# Minibinder variants against glutamyl-tRNA amidotransferase

Target, a Terrabacteria group glutamyl-tRNA amidotransferase or one domain of it: MEYQQLQDEIKAAMKARDNHRRDILRQVHTELKAIEVNERREVTEADVDAMLKRVIKQTKETLDGSIKAGNNQERTDTLTEQVAILEGYLPKQVEGEELIALIDAVLADTGAATKKDMGRVMGELTKRTGGNFDKAAAAKELGSKLS

Starting binder, 94 residues: SRYIDRDAKEAVREMQEVIRRTDDIDKLLKEAKELIKEVLRRAVDKHGYRPTYRELSNRRKYHAGGDDFAHDILDFAIEDLLGEPDFAPMFRRQ

The predicted pose of the binder on its target:
């Protein structure tokens, strides 16, 4: 995601009166503004994507705490919505049935058969997806398929 | 703080007037930045007082009726000014 795209999305959220979207996007923007100012460099698309992922992780941790507390459903609903908003700006990772199908294709194409092949298979999955796949699910699936 | 309260509330009212004249978000943000710059200059020059972001962004204290749109625009403008070298020193960190 380009830095200007993030700024345009915040402006659109303000104009649409989409307060939950505005609030979480501004949180991301605040962290990126700090890079621009303190490091005195341009904010790259990689910086924006990394910050989105970081804020998603933090927001999920806050959401888990709100669920465990169980005393503010409105806050829990807002945090749930905000995680979904942020995830929508990232490329959809390869996961679920799509990931299993990709793993099966890689196993067929590489001839991988044993757990010694794990690193080679994970490397090929990374190559085919640009690294955008559920790595934990892939490792689990390969653990069951590789002897 | 009382050093900024009148000026901050007036900035909200002035922002509401700008919103009535245009819906161009870039123009609105430009005008909002100028309004906040003036609040900062007066606080620093007249009182030696550096507000925090939170003090300037106090919607409950500085509301002027209507919806929150003026506050949304002003808050984004304050955020931009926190990152500008000429204006960042006019803020106090929390």
């Amino acid at each position: 995601m380009e830095y200007q795209q993030l700024q345009d999305e915040i402006k659109a959220a303000m104009k649409a009166r989409d307060n939950h979207r505005r609030d979480i996007l501004r949180q991301v923007h605040t962290e990126l503004k700090a890079i621009e100012v303190n490091e005195r460099r341009e904010v790259t698309e990689a910086d924006v994507d990394a910050m989105l992922k970081r804020v998603i992780k933090q927001t999920k941790e806050t959401l888990d705490g709100s669920i465990k507390a169980g005393n503010n459903q409105e806050r829990t609903d807002t945090l749930t919505e905000q995680v979904a908003i942020l995830e929508g700006y990232l490329p959809k990772q390869v996961e679920g049935e799509e990931l299993i199908a990709l793993i099966d294709a890689v196993l067929a194409d590489t001839g991988a058969a044993t757990k010694k092949d794990m690193g080679r298979v994970m490397g090929e999955l990374t190559k085919r997806t640009g690294g955008n796949f559920d790595k934990a699910a892939a490792a689990k699936e390969l653990g069951s398929k590789l002897s | 703080s009382r050093y900024i309260d009148r000026d901050a509330k007036e900035a909200v009212r002035e922002m509401q007037e700008v919103i009535r004249r245009t819906d161009d978000i870039d123009k609105l943000l430009k005008e909002a930045k100028e309004l906040i710059k003036e609040v900062l200059r007066r606080a620093v020059d007249k009182h030696g007082y550096r507000p925090t972001y939170r003090e300037l962004s106090n919607r409950r204290k500085y509301h002027a009726g209507g919806d929150d749109f003026a506050h949304d625009i002003l808050d984004f403008a304050i955020e931009d000014l926190l990152g500008e070298p000429d204006f960042a020193p006019m803020f106090r960190r929390q």

The site was mostly helical, with target Ile10 and Met14 among basic residues such as Lys11, Arg17, Arg22, Arg26 and Lys33. The binder met it mainly through its fourth helix, with further contacts from helices 2 and 3 and from loops.

All structures and changes in binding were computed, and none was measured experimentally. Each mutant was made from the parent sequence, the best binder at that point, and mutations were carried forward only where stated.

## Along binder helix 4

Phe69→Glu + Gly83→Val had a neutral predicted effect. Binder position 69 exchanged packing against target Met14 and Arg17 for a salt bridge to Arg17, while binder Asp67 lost its own bridge to that arginine. The new valine reached target Glu36, so gains and losses may have cancelled.

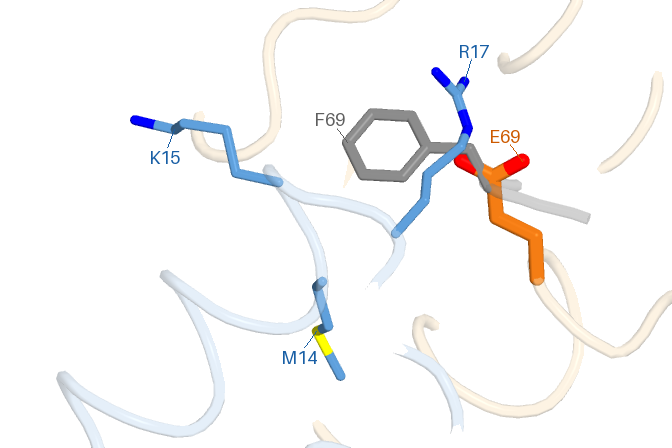
Phe69→Glu, with the old side chain in gray, the new one in orange, and target Met14, Lys15 and Arg17 in blue. These views use one predicted model apiece and draw its polar contacts as dashes; the description keeps to bonds found in a majority of the models.

Phe76→Leu + Glu79→Thr was expected to hurt. In the parent, Phe76 lay against target Ile10, Met14 and His29, and binder Glu79 hydrogen-bonded to target Thr30. The mutant could not be placed reliably, so it was only an inference that the smaller side chains fell short of these partners.

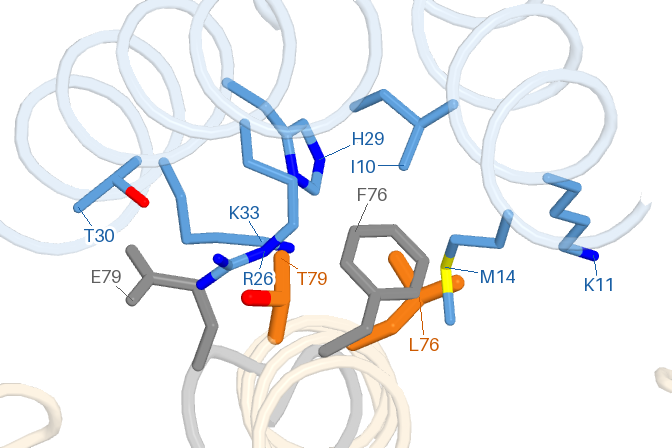
Phe76→Leu + Glu79→Thr near target Ile10, Met14, His29 and Thr30.

For Asp67→Trp + Phe76→Glu, the predicted effect was strongly negative. The pair removed a loop carboxylate that had bridged to target Arg17 and put a charge where a ring had covered nonpolar surface. Either could have been costly, but no dependable model of the complex emerged.

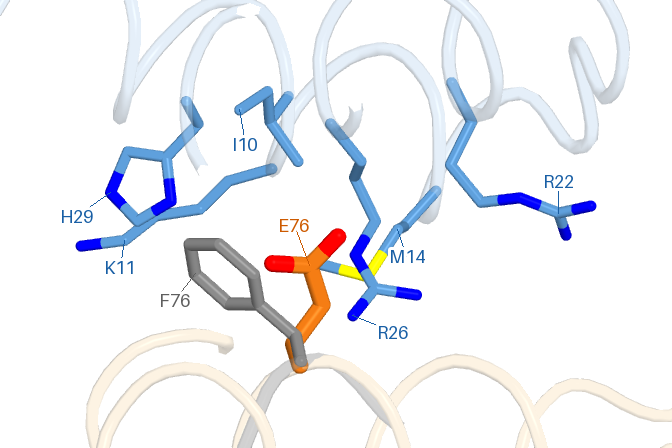
Phe76→Glu laid onto the parent's pose, near target Ile10, Met14 and His29.

Gly83→Thr was expected to help, and it entered the parent sequence. Glycine had only grazed target Lys33 and Val37, whereas threonine rested against target Lys33 and Glu36 and hydrogen-bonded to the lysine. A small side chain offering both packing surface and a hydroxyl probably suited this charged patch.

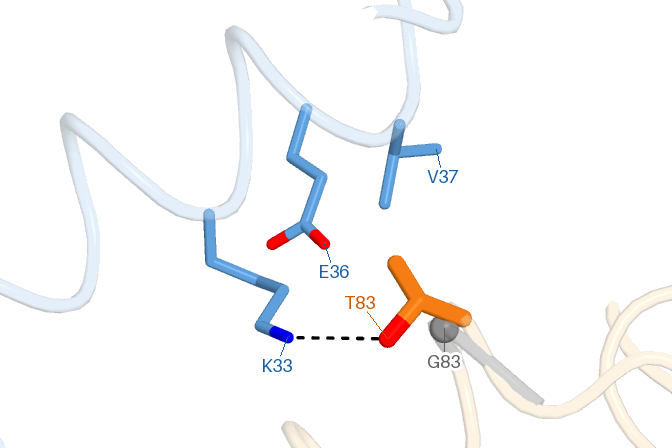
Gly83→Thr near target Lys33, Glu36 and Val37, with the old binder laid onto the new pose.

Phe69→His + Glu79→Leu had a positive predicted effect, and both were kept. Histidine preserved the packing against target Met14 and Arg17. Leucine gave up a salt bridge to target Arg26 and hydrogen bonds to target His29 and Thr30, yet still lay against target His29 and Lys33. It may have been cheaper to bury than a carboxylate, although neither mutation was tested alone.

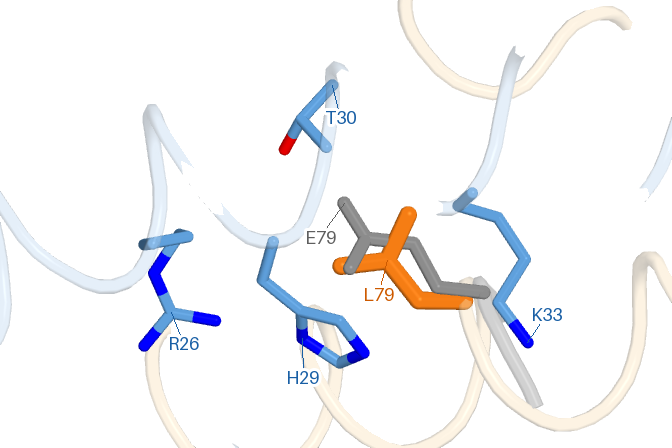
Glu79→Leu beside target Arg26, His29, Thr30 and Lys33.

## The binder's tail and helices 2 to 4

Arg93→Phe, in the C-terminal loop, left predicted binding about the same. Arginine had brushed target Asn38, and the ring settled against target Ala34 and Val37. This added nonpolar contact at the periphery brought no evident gain.

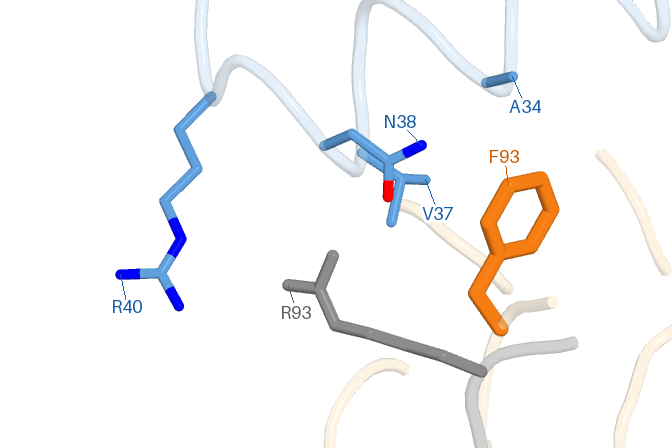
Arg93→Phe near target Ala34, Val37, Asn38 and Arg40.

Tyr53→Phe + Leu79→Asp was expected to hurt badly. Binder position 53, in helix 3, lost its faint contact with target Arg26 and Thr30. The aspartate gained a salt bridge to target Arg26 and a hydrogen bond to target His29, but lacked leucine's packing against target Lys33. Polar bonds may have been a poor substitute for that packing, though the missing tyrosine hydroxyl could also have mattered.

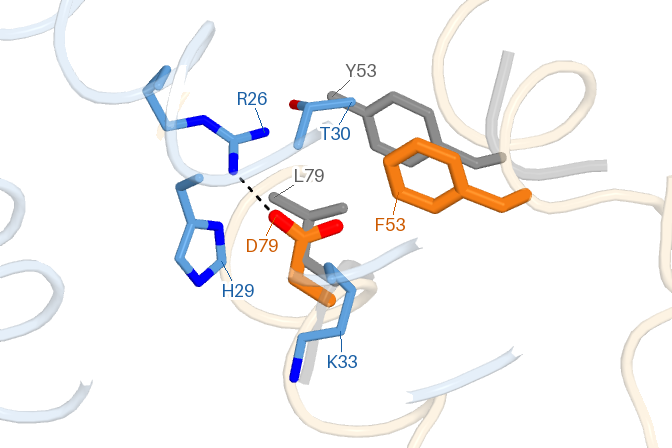
Tyr53→Phe + Leu79→Asp with target Arg26, His29, Thr30 and Lys33.

The predicted effect of Phe76→His + Leu82→Ile was large and negative. Phenylalanine had spanned target Gln7, Ile10, Lys11, Met14 and His29, of which the smaller, more polar histidine retained only Met14. Isoleucine also lost leucine's contact with target Lys33. Every replacement of binder Phe76 had fared poorly, which suggested a need for its hydrophobic ring, although each came with a second mutation.

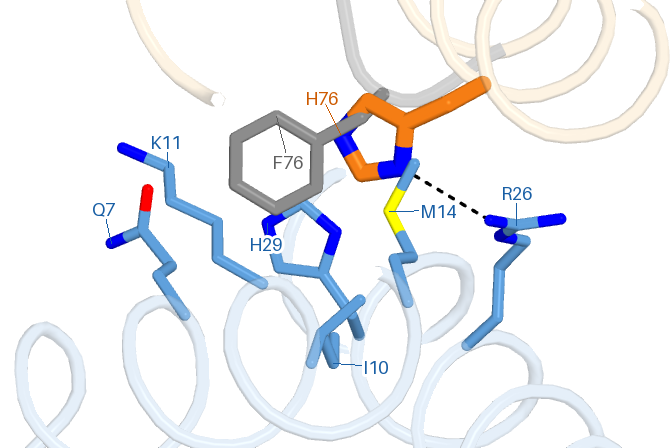
Phe76→His among target Gln7, Ile10, Lys11, Met14 and His29.

Asp80→Glu was expected neither to help nor to hurt. Both acids only skimmed target Gln7 and Lys33, so the extra methylene found no new partner.

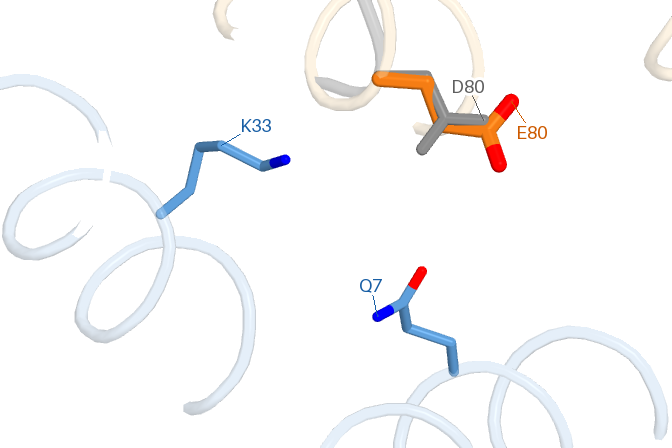
Asp80→Glu near target Gln7 and Lys33.

With Asp72→Glu, the predicted effect was neutral. The salt bridges to target Arg22 and Arg26 survived, while some packing shifted from target Met14 to Arg26. The longer acid also approached target Asp23, a like charge that may have offset any gain.

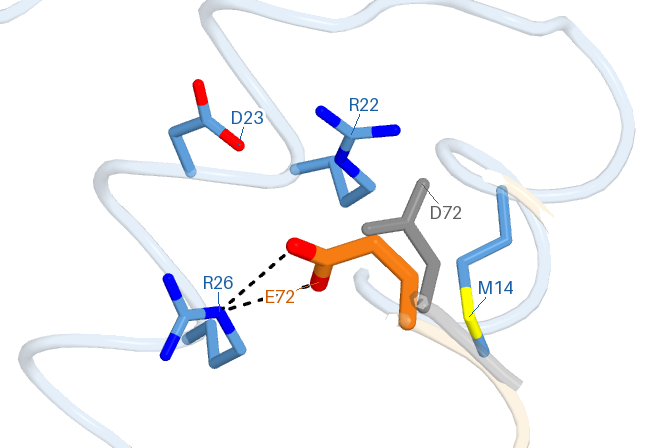
Asp72→Glu beside target Met14, Arg22, Asp23 and Arg26.

Asp80→Trp had a negative predicted effect. The indole made only glancing contact with target Lys33 and none with target Gln7. So small a change in contacts did not explain the result, though bulk or the loss of an acid near lysine might have.

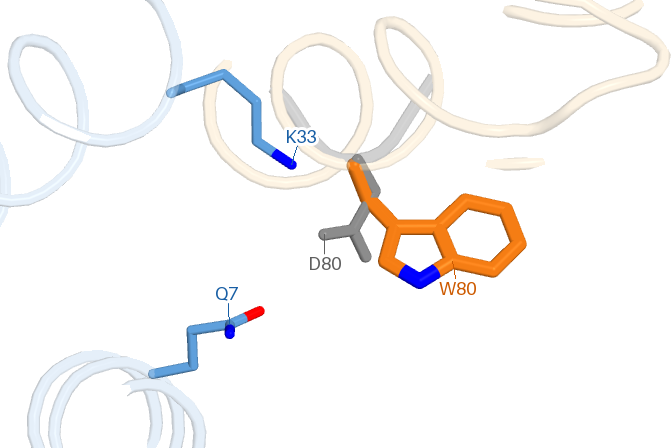
Asp80→Trp with target Gln7 and Lys33.

Glu31→Phe + Arg93→Asn made no appreciable predicted difference. Binder position 31, in helix 2, had no lasting target contact before or after, and binder position 93 lost only a marginal one with target Asn38.

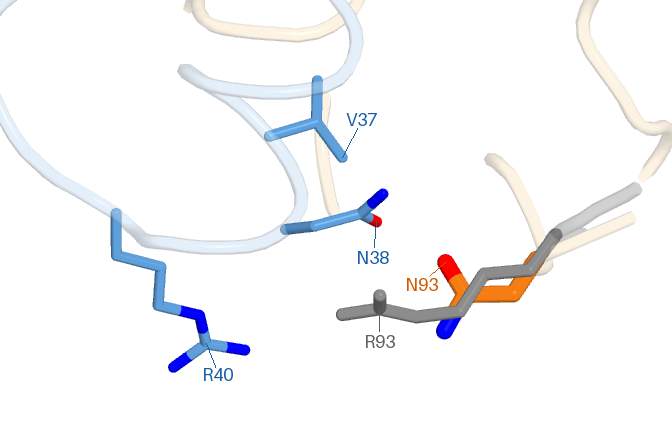
Arg93→Asn near target Val37, Asn38 and Arg40.

His71→Phe + Asp72→Ala was expected to help, and the pair joined the parent sequence. Alanine stayed against target Arg22 but surrendered the salt bridges to target Arg22 and Arg26. The phenylalanine just reached that Arg26, where histidine had made no stable contact. Elsewhere, binder Leu29 met target Met14, binder Tyr53 met target Thr30, and binder His69 hydrogen-bonded to target Arg17. The binder may have seated better as a whole, but neither mutation could be credited alone.

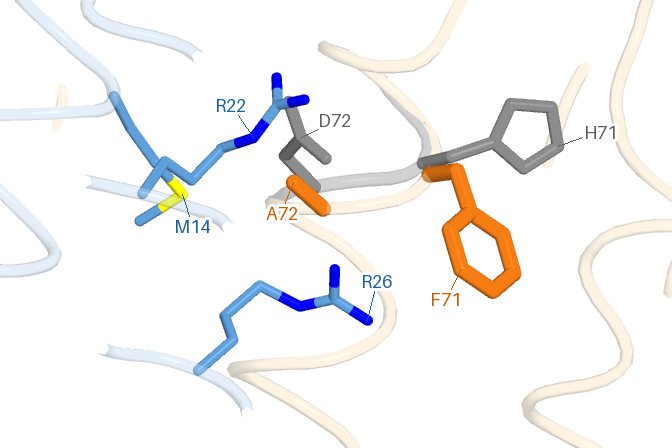
His71→Phe + Asp72→Ala beside target Met14, Arg22 and Arg26.

## Binder helix 2, facing target Lys11 and Met14

Ile25→Arg + Arg59→His had a strongly negative predicted effect. Isoleucine had rested against target Lys11 and Met14, and the binder's loop residue Arg59 had sat near the like charge of target Arg26. No reliable pose was obtained, but a long cation beside target Lys11 was a plausible cause.

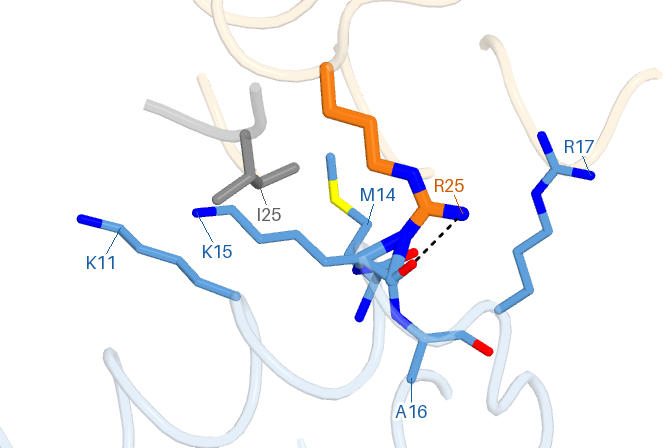
Ile25→Arg near target Lys11, Met14, Lys15 and Arg17.

Ile25→Phe + Leu82→Tyr was expected to hurt severely. Both aliphatic residues had touched the target, the first at Lys11 and Met14 and the second at Lys33. One or both rings may have been too bulky, though the mutant's placement was too uncertain to show this.

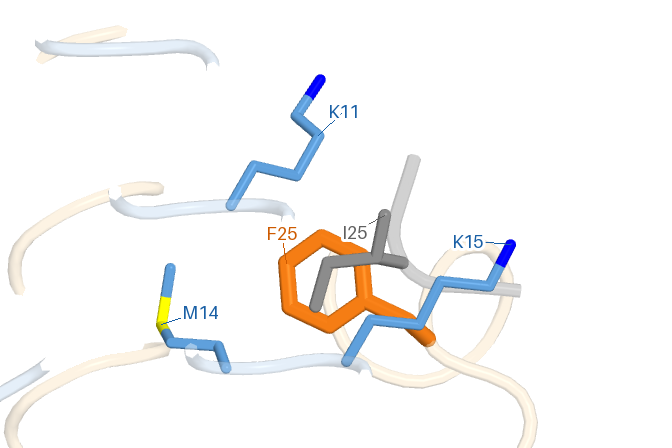
Ile25→Phe with target Lys11, Met14 and Lys15.

For Leu29→Ile + Gln94→Asp, predicted binding was essentially unchanged. Isoleucine kept contact with target Lys11 but lost target Met14, and the binder's last residue still had no steady partner. Possibly in compensation, binder Asp26 bridged to target Lys11 and binder Ala72 reached target Met14.

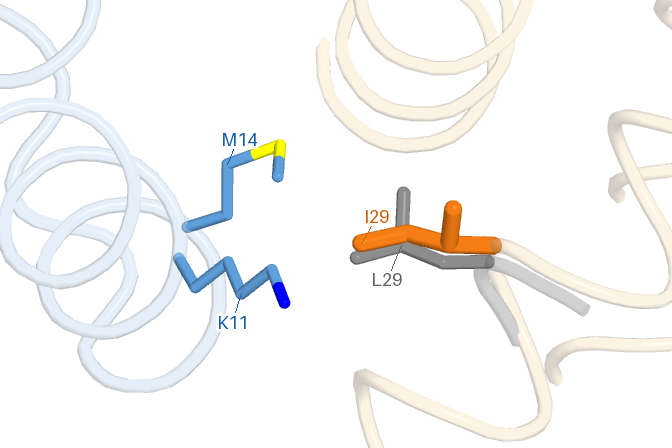
Leu29→Ile beside target Lys11 and Met14.

Ile25→Val + Asp80→Glu had a neutral predicted effect. Valine held the packing against target Lys11 and Met14 and added target Lys15, while binder Leu29 lost its contact with target Met14. The glutamate remained marginal. A slightly smaller branched side chain therefore seemed acceptable at binder position 25.

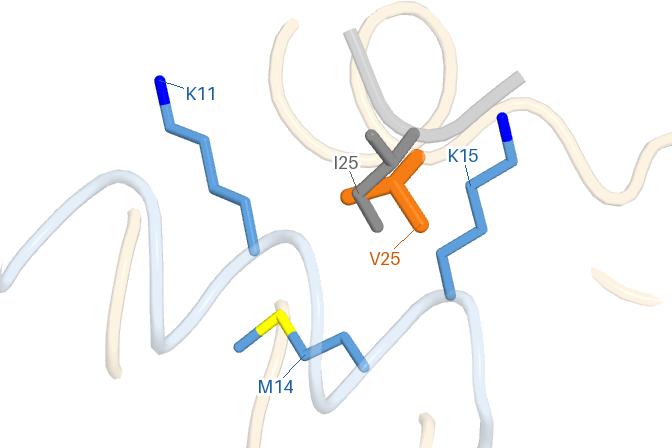
Ile25→Val near target Lys11, Met14 and Lys15.

## The whole interface

The best design carried Phe69→His + His71→Phe + Asp72→Ala + Glu79→Leu + Gly83→Thr. Its predicted binding was far better than that of the starting binder, and its interface was modelled with confidence.

Final sequence: SRYIDRDAKEAVREMQEVIRRTDDIDKLLKEAKELIKEVLRRAVDKHGYRPTYRELSNRRKYHAGGDDHAFAILDFAILDLLTEPDFAPMFRRQ

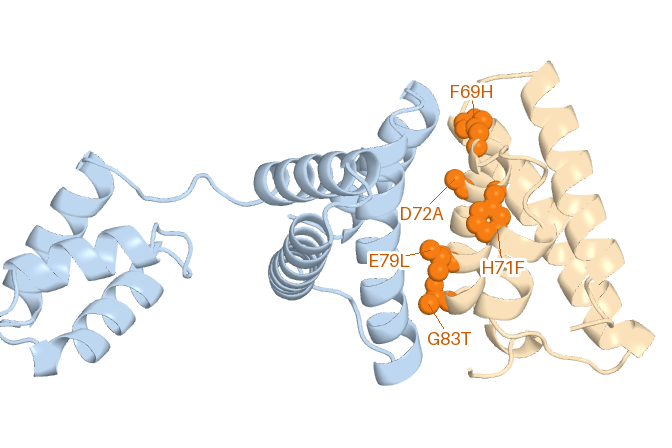
The final complex, with the target in pale blue, the binder in pale orange, and side chains that differ from the start as orange spheres.

The predictions favored a binder that packed against this basic site, even at the expense of salt bridges. On binder helix 4, that meant phenylalanine at 76 over target Ile10, Met14 and His29, leucines at 79 and 82 against target Lys33, and a threonine at 83 hydrogen-bonding to that lysine. Of the retained mutations, only the threonine was tested alone. Histidine at binder position 69 was favored together with leucine at 79, and alanine at 72 together with phenylalanine at 71. Binder Asp75 supplied a salt bridge to target Arg26. On binder helix 2, modest aliphatic side chains at 25 and 29 suited target Lys11 and Met14, while changes in the binder's tail mattered little.

The predictions disfavored tryptophan at binder position 80. On the less certain evidence of paired mutations, they also argued against replacing binder Phe76, putting a short polar residue at 79, exchanging the leucine at 82, or placing a bulky or positively charged residue at 25.